Changing a minibinder against a Bacillaceae Fic family protein

The target, a Fic family protein or one domain of it: MQEQINQLFEWYERNKDSLHPIALASHFHFRLVYIHPFADGNGRTARLVMNLILMQHGYPPAIIKAAPEHRLRYYGTLEKASIEGDIEPFVTLVADCVEESLQQYLQGLGIDKQGDDE

The starting binder, 76 residues long: EDKEEFIEALGKFFKLLFSSMKENGRTEQLEEFAEMVEELMKEAEDDDDDDDDDDDEAERRALAIAYEIVLEVLSQ

A model of the two together, with the target as the first chain:
Amino acid sequence: MQEQINQLFEWYERNKDSLHPIALASHFHFRLVYIHPFADGNGRTARLVMNLILMQHGYPPAIIKAAPEHRLRYYGTLEKASIEGDIEPFVTLVADCVEESLQQYLQGLGIDKQGDDE
Amino acid sequence: EDKEEFIEALGKFFKLLFSSMKENGRTEQLEEFAEMVEELMKEAEDDDDDDDDDDDEAERRALAIAYEIVLEVLSQ
Repeated sequence: MQEQINQLFEWYERNKDSLHPIALASHFHFRLVYIHPFADGNGRTARLVMNLILMQHGYPPAIIKAAPEHRLRYYGTLEKASIEGDIEPFVTLVADCVEESLQQYLQGLGIDKQGDDE
Repeated sequence: EDKEEFIEALGKFFKLLFSSMKENGRTEQLEEFAEMVEELMKEAEDDDDDDDDDDDEAERRALAIAYEIVLEVLSQ
């Protein structure tokens, strides 16, 4: 356990300057879940760390909505990464969540509402 | 056991990242993160699928550790 976690931290250090922050955070999330697959609750911890990485790089947090369709996409993209080795759908999901949070973050500060006038 | 080792390792990682953010002047992002962790802790307590949940407890403990550490870093 500790060695797998140390290897994950070393992977982070090797890649933190070469991967886009969204990709970096997404890969970290996936690898964390892979090391310690908790039953129902392990996603919260992984999402917390993923969001920390995003916020460290100046992004707002990625929020996975609770609605069933969003959770199915979340689990489905992680399963695809695990089984097929294709993490890109998960990275795209995270990018979509970050973009939505950015729009909400700007609205909460009262800075920009023009994207919502339509 | 291995969940406690996992939580401890996460705590060390949290400290590393929080200290880096503070050194880089990202205190506003740390405050936002602290608010997010607090909300996640409330959601974890309100979650009613409380079957038997060493895993859920481990997650709540990880959230609590993250919250404690981020507040400590912010207080410096």

The site is mostly helical. It includes the target's nonpolar I5, F9, L48, V49, L52 and M55, its positively charged R44, and its loop from P37 to G41. All structures and binding outcomes here are computer predictions, not laboratory measurements. Each mutant is made from and compared with the template, the best design so far.

Problem: With E to Q at position 32 and E to D at position 59, is predicted binding better, worse or the same?

Solution: About the same, so the template stays. Q32 only grazes target M55, which E32 packs against. The shorter D59 loses hydrogen bonds to the target backbone at R44 and T45, but still salt-bridges R44 and hydrogen-bonds to T45. Keeping the negative charge may be what matters.

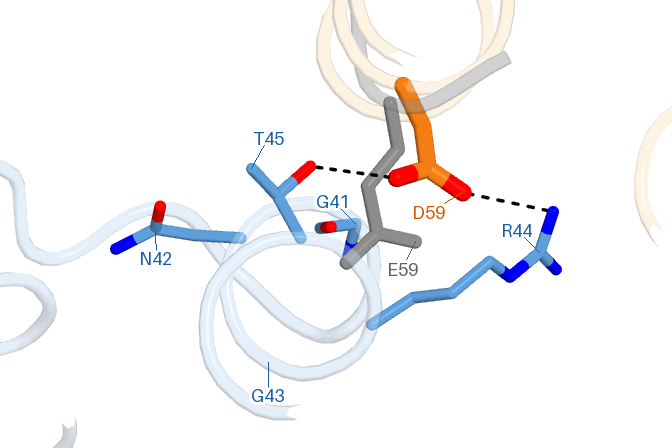
E to D at position 59 near target G41, R44 and T45, with the old side chain gray, the new one orange and target residues blue. Only one of the repeated predictions is pictured each time, with dashes for its possible hydrogen bonds; the text goes by what most predictions agree on, which may be fewer bonds.

Problem: True or false: L to M at position 10 with R to K at position 26 strengthens predicted binding.

Solution: False; it is essentially unchanged, and neither is kept. In helix 1, M10 adds target T45 and V49 to the existing L32 contact. In the following loop, K26 retains the hydrogen bond to target Q56's backbone but stops packing against Q56 and H57. Gains and losses may cancel.

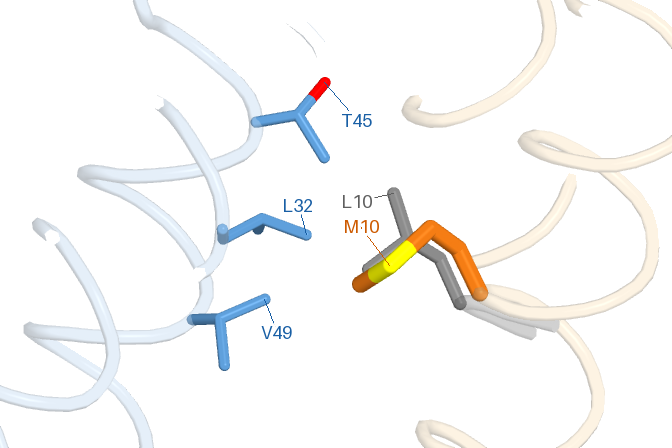
L to M at position 10, with target L32, T45 and V49.

Problem: Does F to R at position 14 leave the target held more firmly in the prediction?

Solution: No, far less firmly, and it is dropped. F14 in helix 1 rests on target V49 and L52, whereas the mutant cannot be placed on the target with confidence. Burying a charge against this greasy patch is probably too costly.

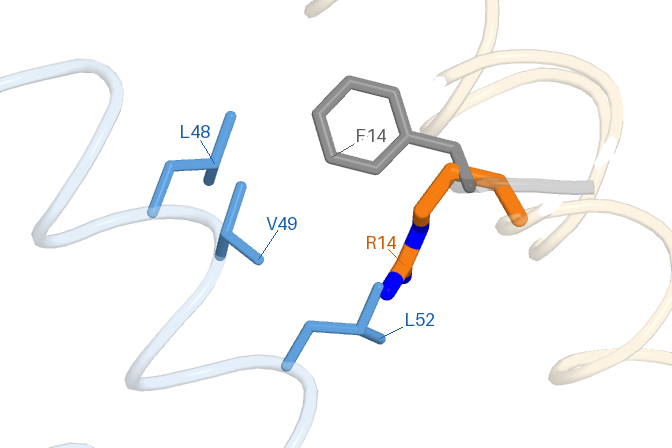
F to R at position 14, laid onto the template's pose, with target L48, V49 and L52.

Problem: After A to S at position 9 and F to I at position 18, is the binder predicted to attach better?

Solution: Yes, and this mutant becomes the template. A9 touches target I5 and F9; serine keeps the F9 contact and uses its hydroxyl to hydrogen-bond to target Q2. I18 lies against target L52, as F18 does. Either change could be responsible.

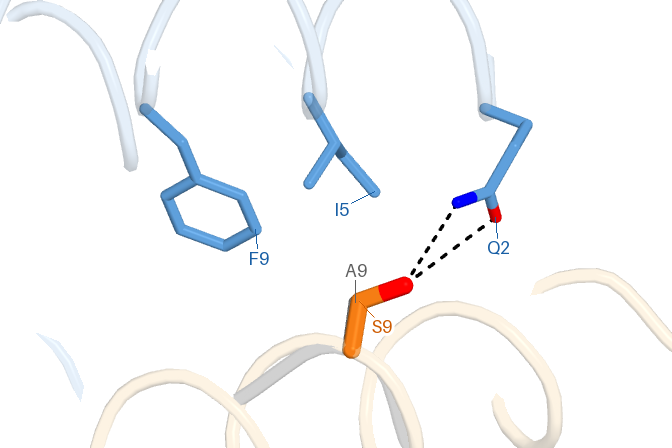
A to S at position 9, with target Q2, I5 and F9.

Problem: Should we expect F to K at position 6 with E to Q at position 59 to leave binding intact, or alter it?

Solution: Alter it, much for the worse in the prediction, so both are discarded. K6 hydrogen-bonds to target H36 but gives up the ring's contacts with target L32 and F38. Neutral Q59 loses the salt bridge to target R44 and the backbone hydrogen bonds. Both losses could hurt.

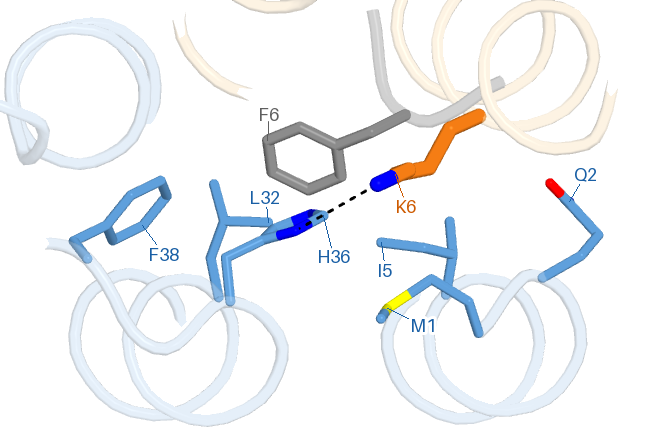
F to K at position 6, with target I5, L32, H36 and F38.

Problem: Does F to L at position 6 weaken the predicted interaction?

Solution: No, it tightens, giving a new template. Leucine keeps target I5 and H36 while releasing L32 and F38. Binder F13 and L17 now reach target I53, and binder E5 meets target Q2, though S9's hydrogen bond disappears. A smaller side chain that is still nonpolar may let helix 1 settle better.

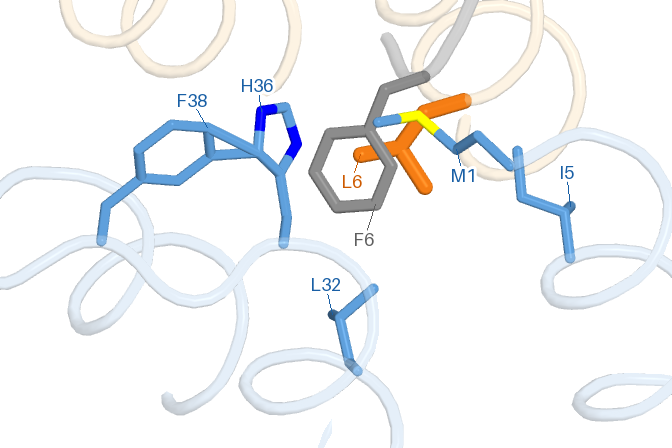
F to L at position 6, with target I5, L32, H36 and F38.

Problem: Is the mutant with K to F at position 3 and A to T at position 44 predicted to bind better, worse or the same?

Solution: The same, and the template stands. Near the binder's N terminus, either lysine or phenylalanine leans on target H36. Position 44, in helix 2, just brushes target R44 before and after.

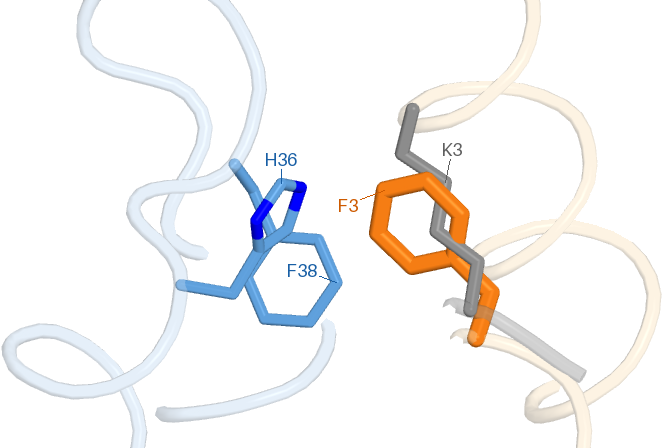
K to F at position 3, with target H36 and F38.

Problem: True or false: E to L at position 59 with A to G at position 66 improves predicted binding.

Solution: False; it gets weaker, and both are dropped. L59 touches target T45 but cannot replace the salt bridge to R44 or the backbone hydrogen bonds. G66 loses a faint contact with target L48, and glycine may loosen helix 3. The lost charge is a plausible cause, but is not isolated.

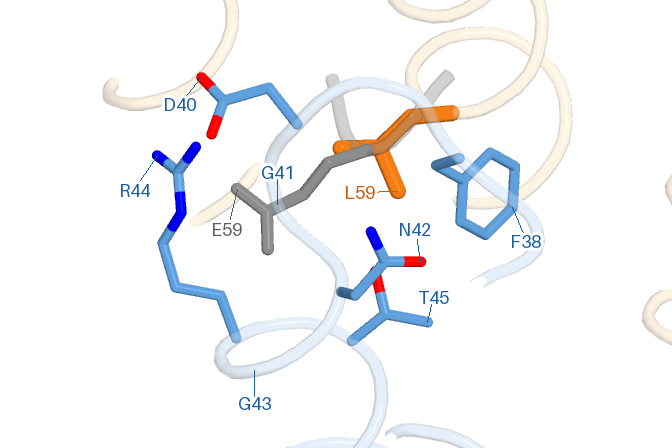
E to L at position 59, with target G41, R44 and T45.

Problem: Is the target modelled as more firmly bound after R to M at position 26?

Solution: No, just as firmly, so R26 stays. Arginine hydrogen-bonds to the target backbone at M55 and Q56, while methionine simply rests against Q56. These bonds appear dispensable.

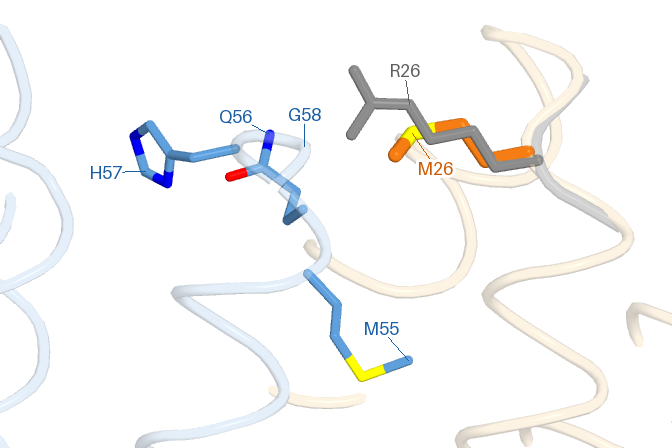
R to M at position 26, with target M55, Q56 and H57.

Problem: Do K to F at position 3 and S to A at position 9 make for better predicted attachment?

Solution: No, it is about as before, and neither is adopted. The new phenylalanine adds target M1 to the H36 contact. Position 9 touches target F9 either way, and in this template serine has no hydrogen bond to lose.

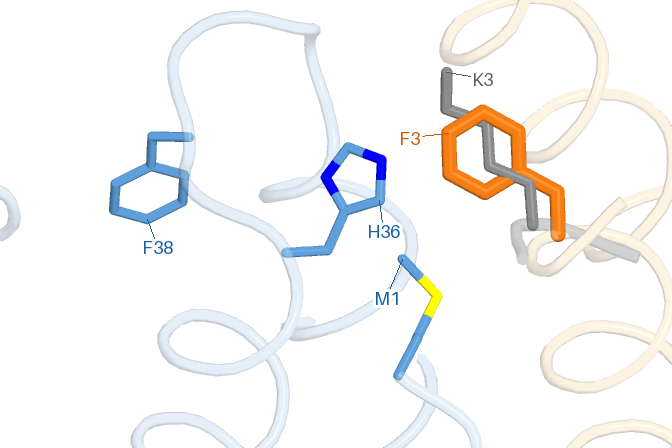
K to F at position 3, with target M1, H36 and F38.

Problem: Should we expect A to T at position 44, by itself, to preserve binding or alter it?

Solution: Preserve it, by the prediction, and the template stays. Threonine turns a glancing touch on target R44 into real packing, without evident benefit.

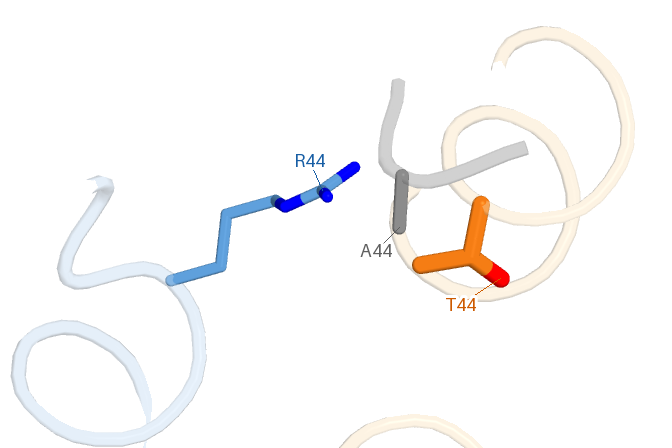
A to T at position 44, with target R44.

Problem: Does E to L at position 5 with F to Y at position 33 weaken the computed interaction?

Solution: No, it is essentially unaffected, and neither is kept. L5 retains target Q2 and adds I5. In helix 2, Y33 covers target L48, L52 and M55 as F33 does, and adds a hydrogen bond to L48's backbone. That bond may only repay the cost of taking a hydroxyl out of water.

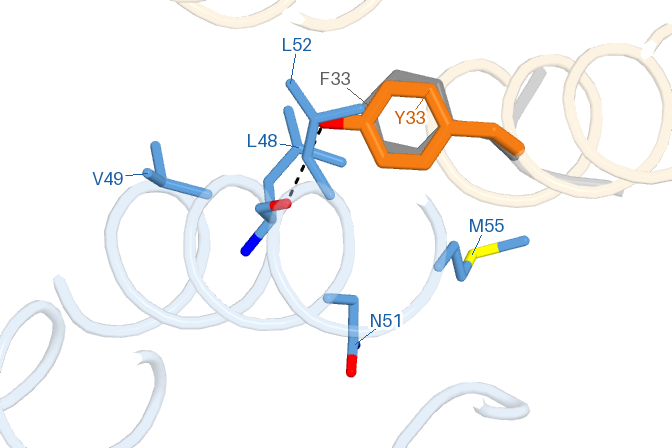
F to Y at position 33, with target L48, L52 and M55.

Problem: With L to F at position 10 and F to W at position 33, is predicted binding better, worse or the same?

Solution: The same, so the template holds. L10 has only light contacts, while F10 presses against target I5, F9, L32 and F38. W33 keeps the old packing and hydrogen-bonds to target L48's backbone. Larger rings seem to fit without helping.

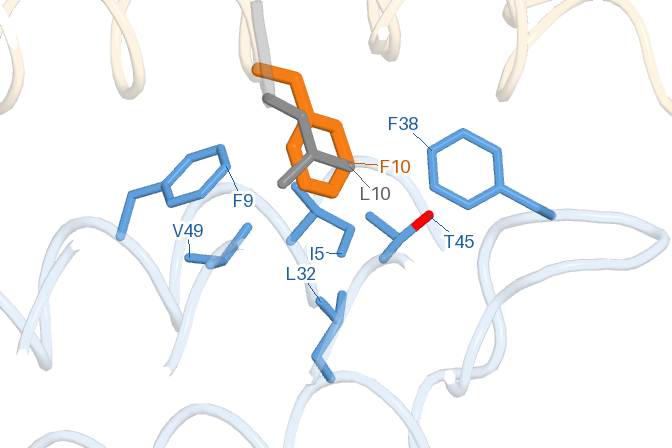
L to F at position 10, with target I5, F9, L32 and F38.

Problem: True or false: E to T at position 5 with A to V at position 66 strengthens predicted binding.

Solution: False; it weakens, and both are set aside. T5 still touches target Q2, V66 loses alanine's slight contact with target L48, and binder F13 and L17 leave target I53. Both new side chains branch near the backbone, which may strain their helices.

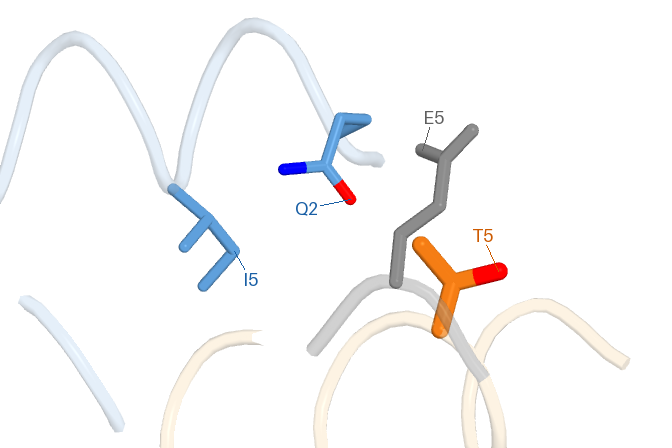
E to T at position 5, with target Q2 and I5.

Problem: Do L to A at position 40 and Y to F at position 67 give a firmer predicted hold?

Solution: Yes, firmer, and this is the new template. In helix 2, A40 touches target R44 and L48 just as leucine does. Position 67, in helix 3, has no lasting target contact in either form. Farther away, binder K3 and L6 leave target H36: K3 hydrogen-bonds to target P37's backbone, while L6 meets target M1 and makes a backbone hydrogen bond with Q2. The binder may sit differently, but local contacts do not show which change helps.

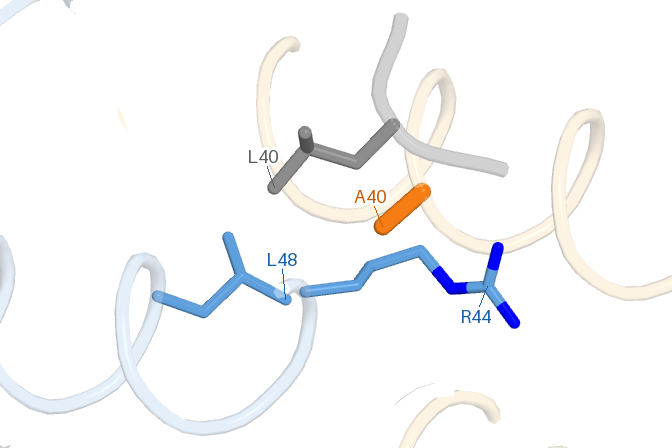
L to A at position 40, with target R44 and L48.

Problem: After E to R at position 5 and S to A at position 9, is the binder expected to attach better?

Solution: No, it is predicted to attach less well, and the template stays. R5 still lies against target Q2, but A9 trades serine's hydrogen bond to Q2 for packing on target F9. The template's new K3 and L6 contacts also vanish.

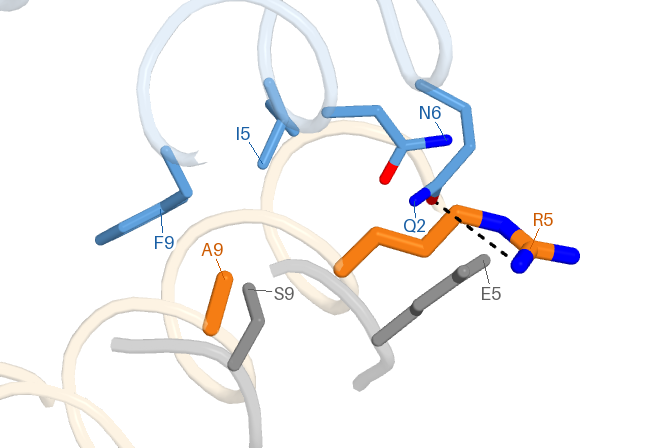
S to A at position 9 and E to R at position 5, with target Q2, I5, N6 and F9.

Problem: Should we expect E to R at position 5 alone to leave binding intact, or alter it?

Solution: Alter it, for the worse in the model, so E5 stays. Contact with target Q2 persists, but binder K3 loses its bond to target P37 and binder L6 leaves target M1. Arginine suffices to do harm, perhaps because a positive charge is unfavorable at the start of a helix.

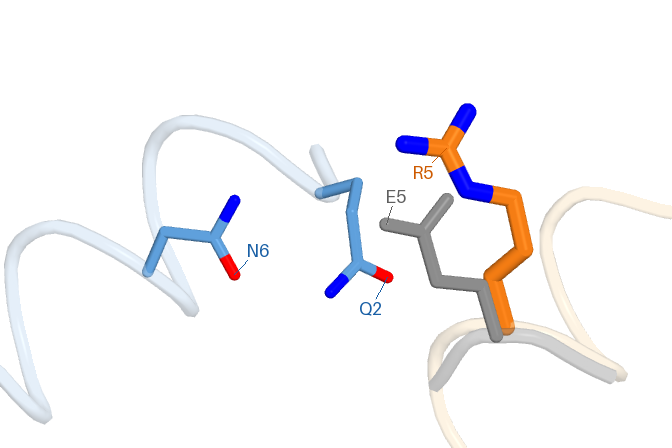
E to R at position 5, with target Q2 and N6.

Problem: Does Q to E at position 29 with L to A at position 63 weaken the predicted interaction?

Solution: Yes, greatly, and both are rejected. Before and after, position 29 only skims target M55 and position 63 only skims target L48. Binder K3 and L6 lose their bonds to target P37 and Q2, but the contacts hardly explain so large a drop. L63 may support the binder's own core.

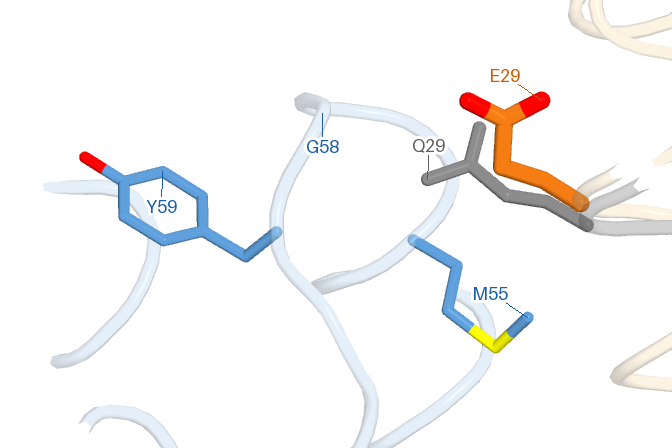
Q to E at position 29, with target M55, G58 and Y59.

Problem: With E to R at position 5 and A to T at position 44, is predicted binding better, worse or the same?

Solution: Worse, so neither is kept. R5 stays against target Q2 and T44 packs against target R44, but binder K3 and L6 again lose target P37 and M1, respectively. This resembles arginine alone, suggesting that threonine offers no rescue.

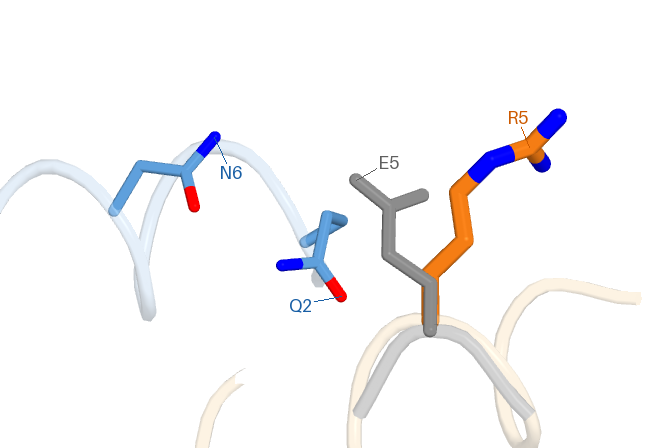
E to R at position 5, with target Q2 and N6.

The best design carries F to L at position 6, A to S at position 9, F to I at position 18, L to A at position 40 and Y to F at position 67. It is predicted to bind far better than the start, with a confidently modelled interface.

Its sequence: EDKEELIESLGKFFKLLISSMKENGRTEQLEEFAEMVEEAMKEAEDDDDDDDDDDDEAERRALAIAFEIVLEVLSQ

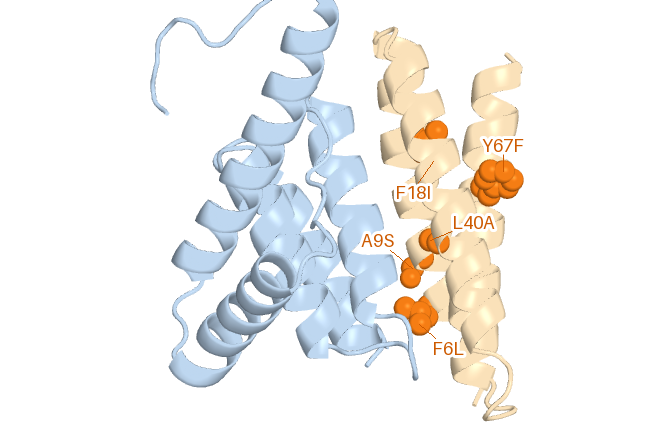
The whole final complex, with the target pale blue, the binder pale orange and side chains that differ from the start as orange spheres.

The predictions favor a broad nonpolar face. Binder F13, F14, L17, I18 and M21 cover target F9, Y12, V49, L52 and M55, while an aromatic residue at position 33, with M36 and V37, covers the region around target L48 and M55. Near target I5, binder position 6 does better with leucine than phenylalanine. An acidic residue at position 59, facing target R44, appears favored, although its removal is only tested alongside other changes. Serine at 9 with isoleucine at 18, and alanine at 40 with phenylalanine at 67, are supported as pairs.

The predictions argue against arginine at binder position 14 or 5, and against combining glutamate at 29 with alanine at 63. They also suggest caution with lysine at 6 and with replacing A66. Extra contacts from positions 3, 10, 33 and 44 bring no predicted gain in these mutants.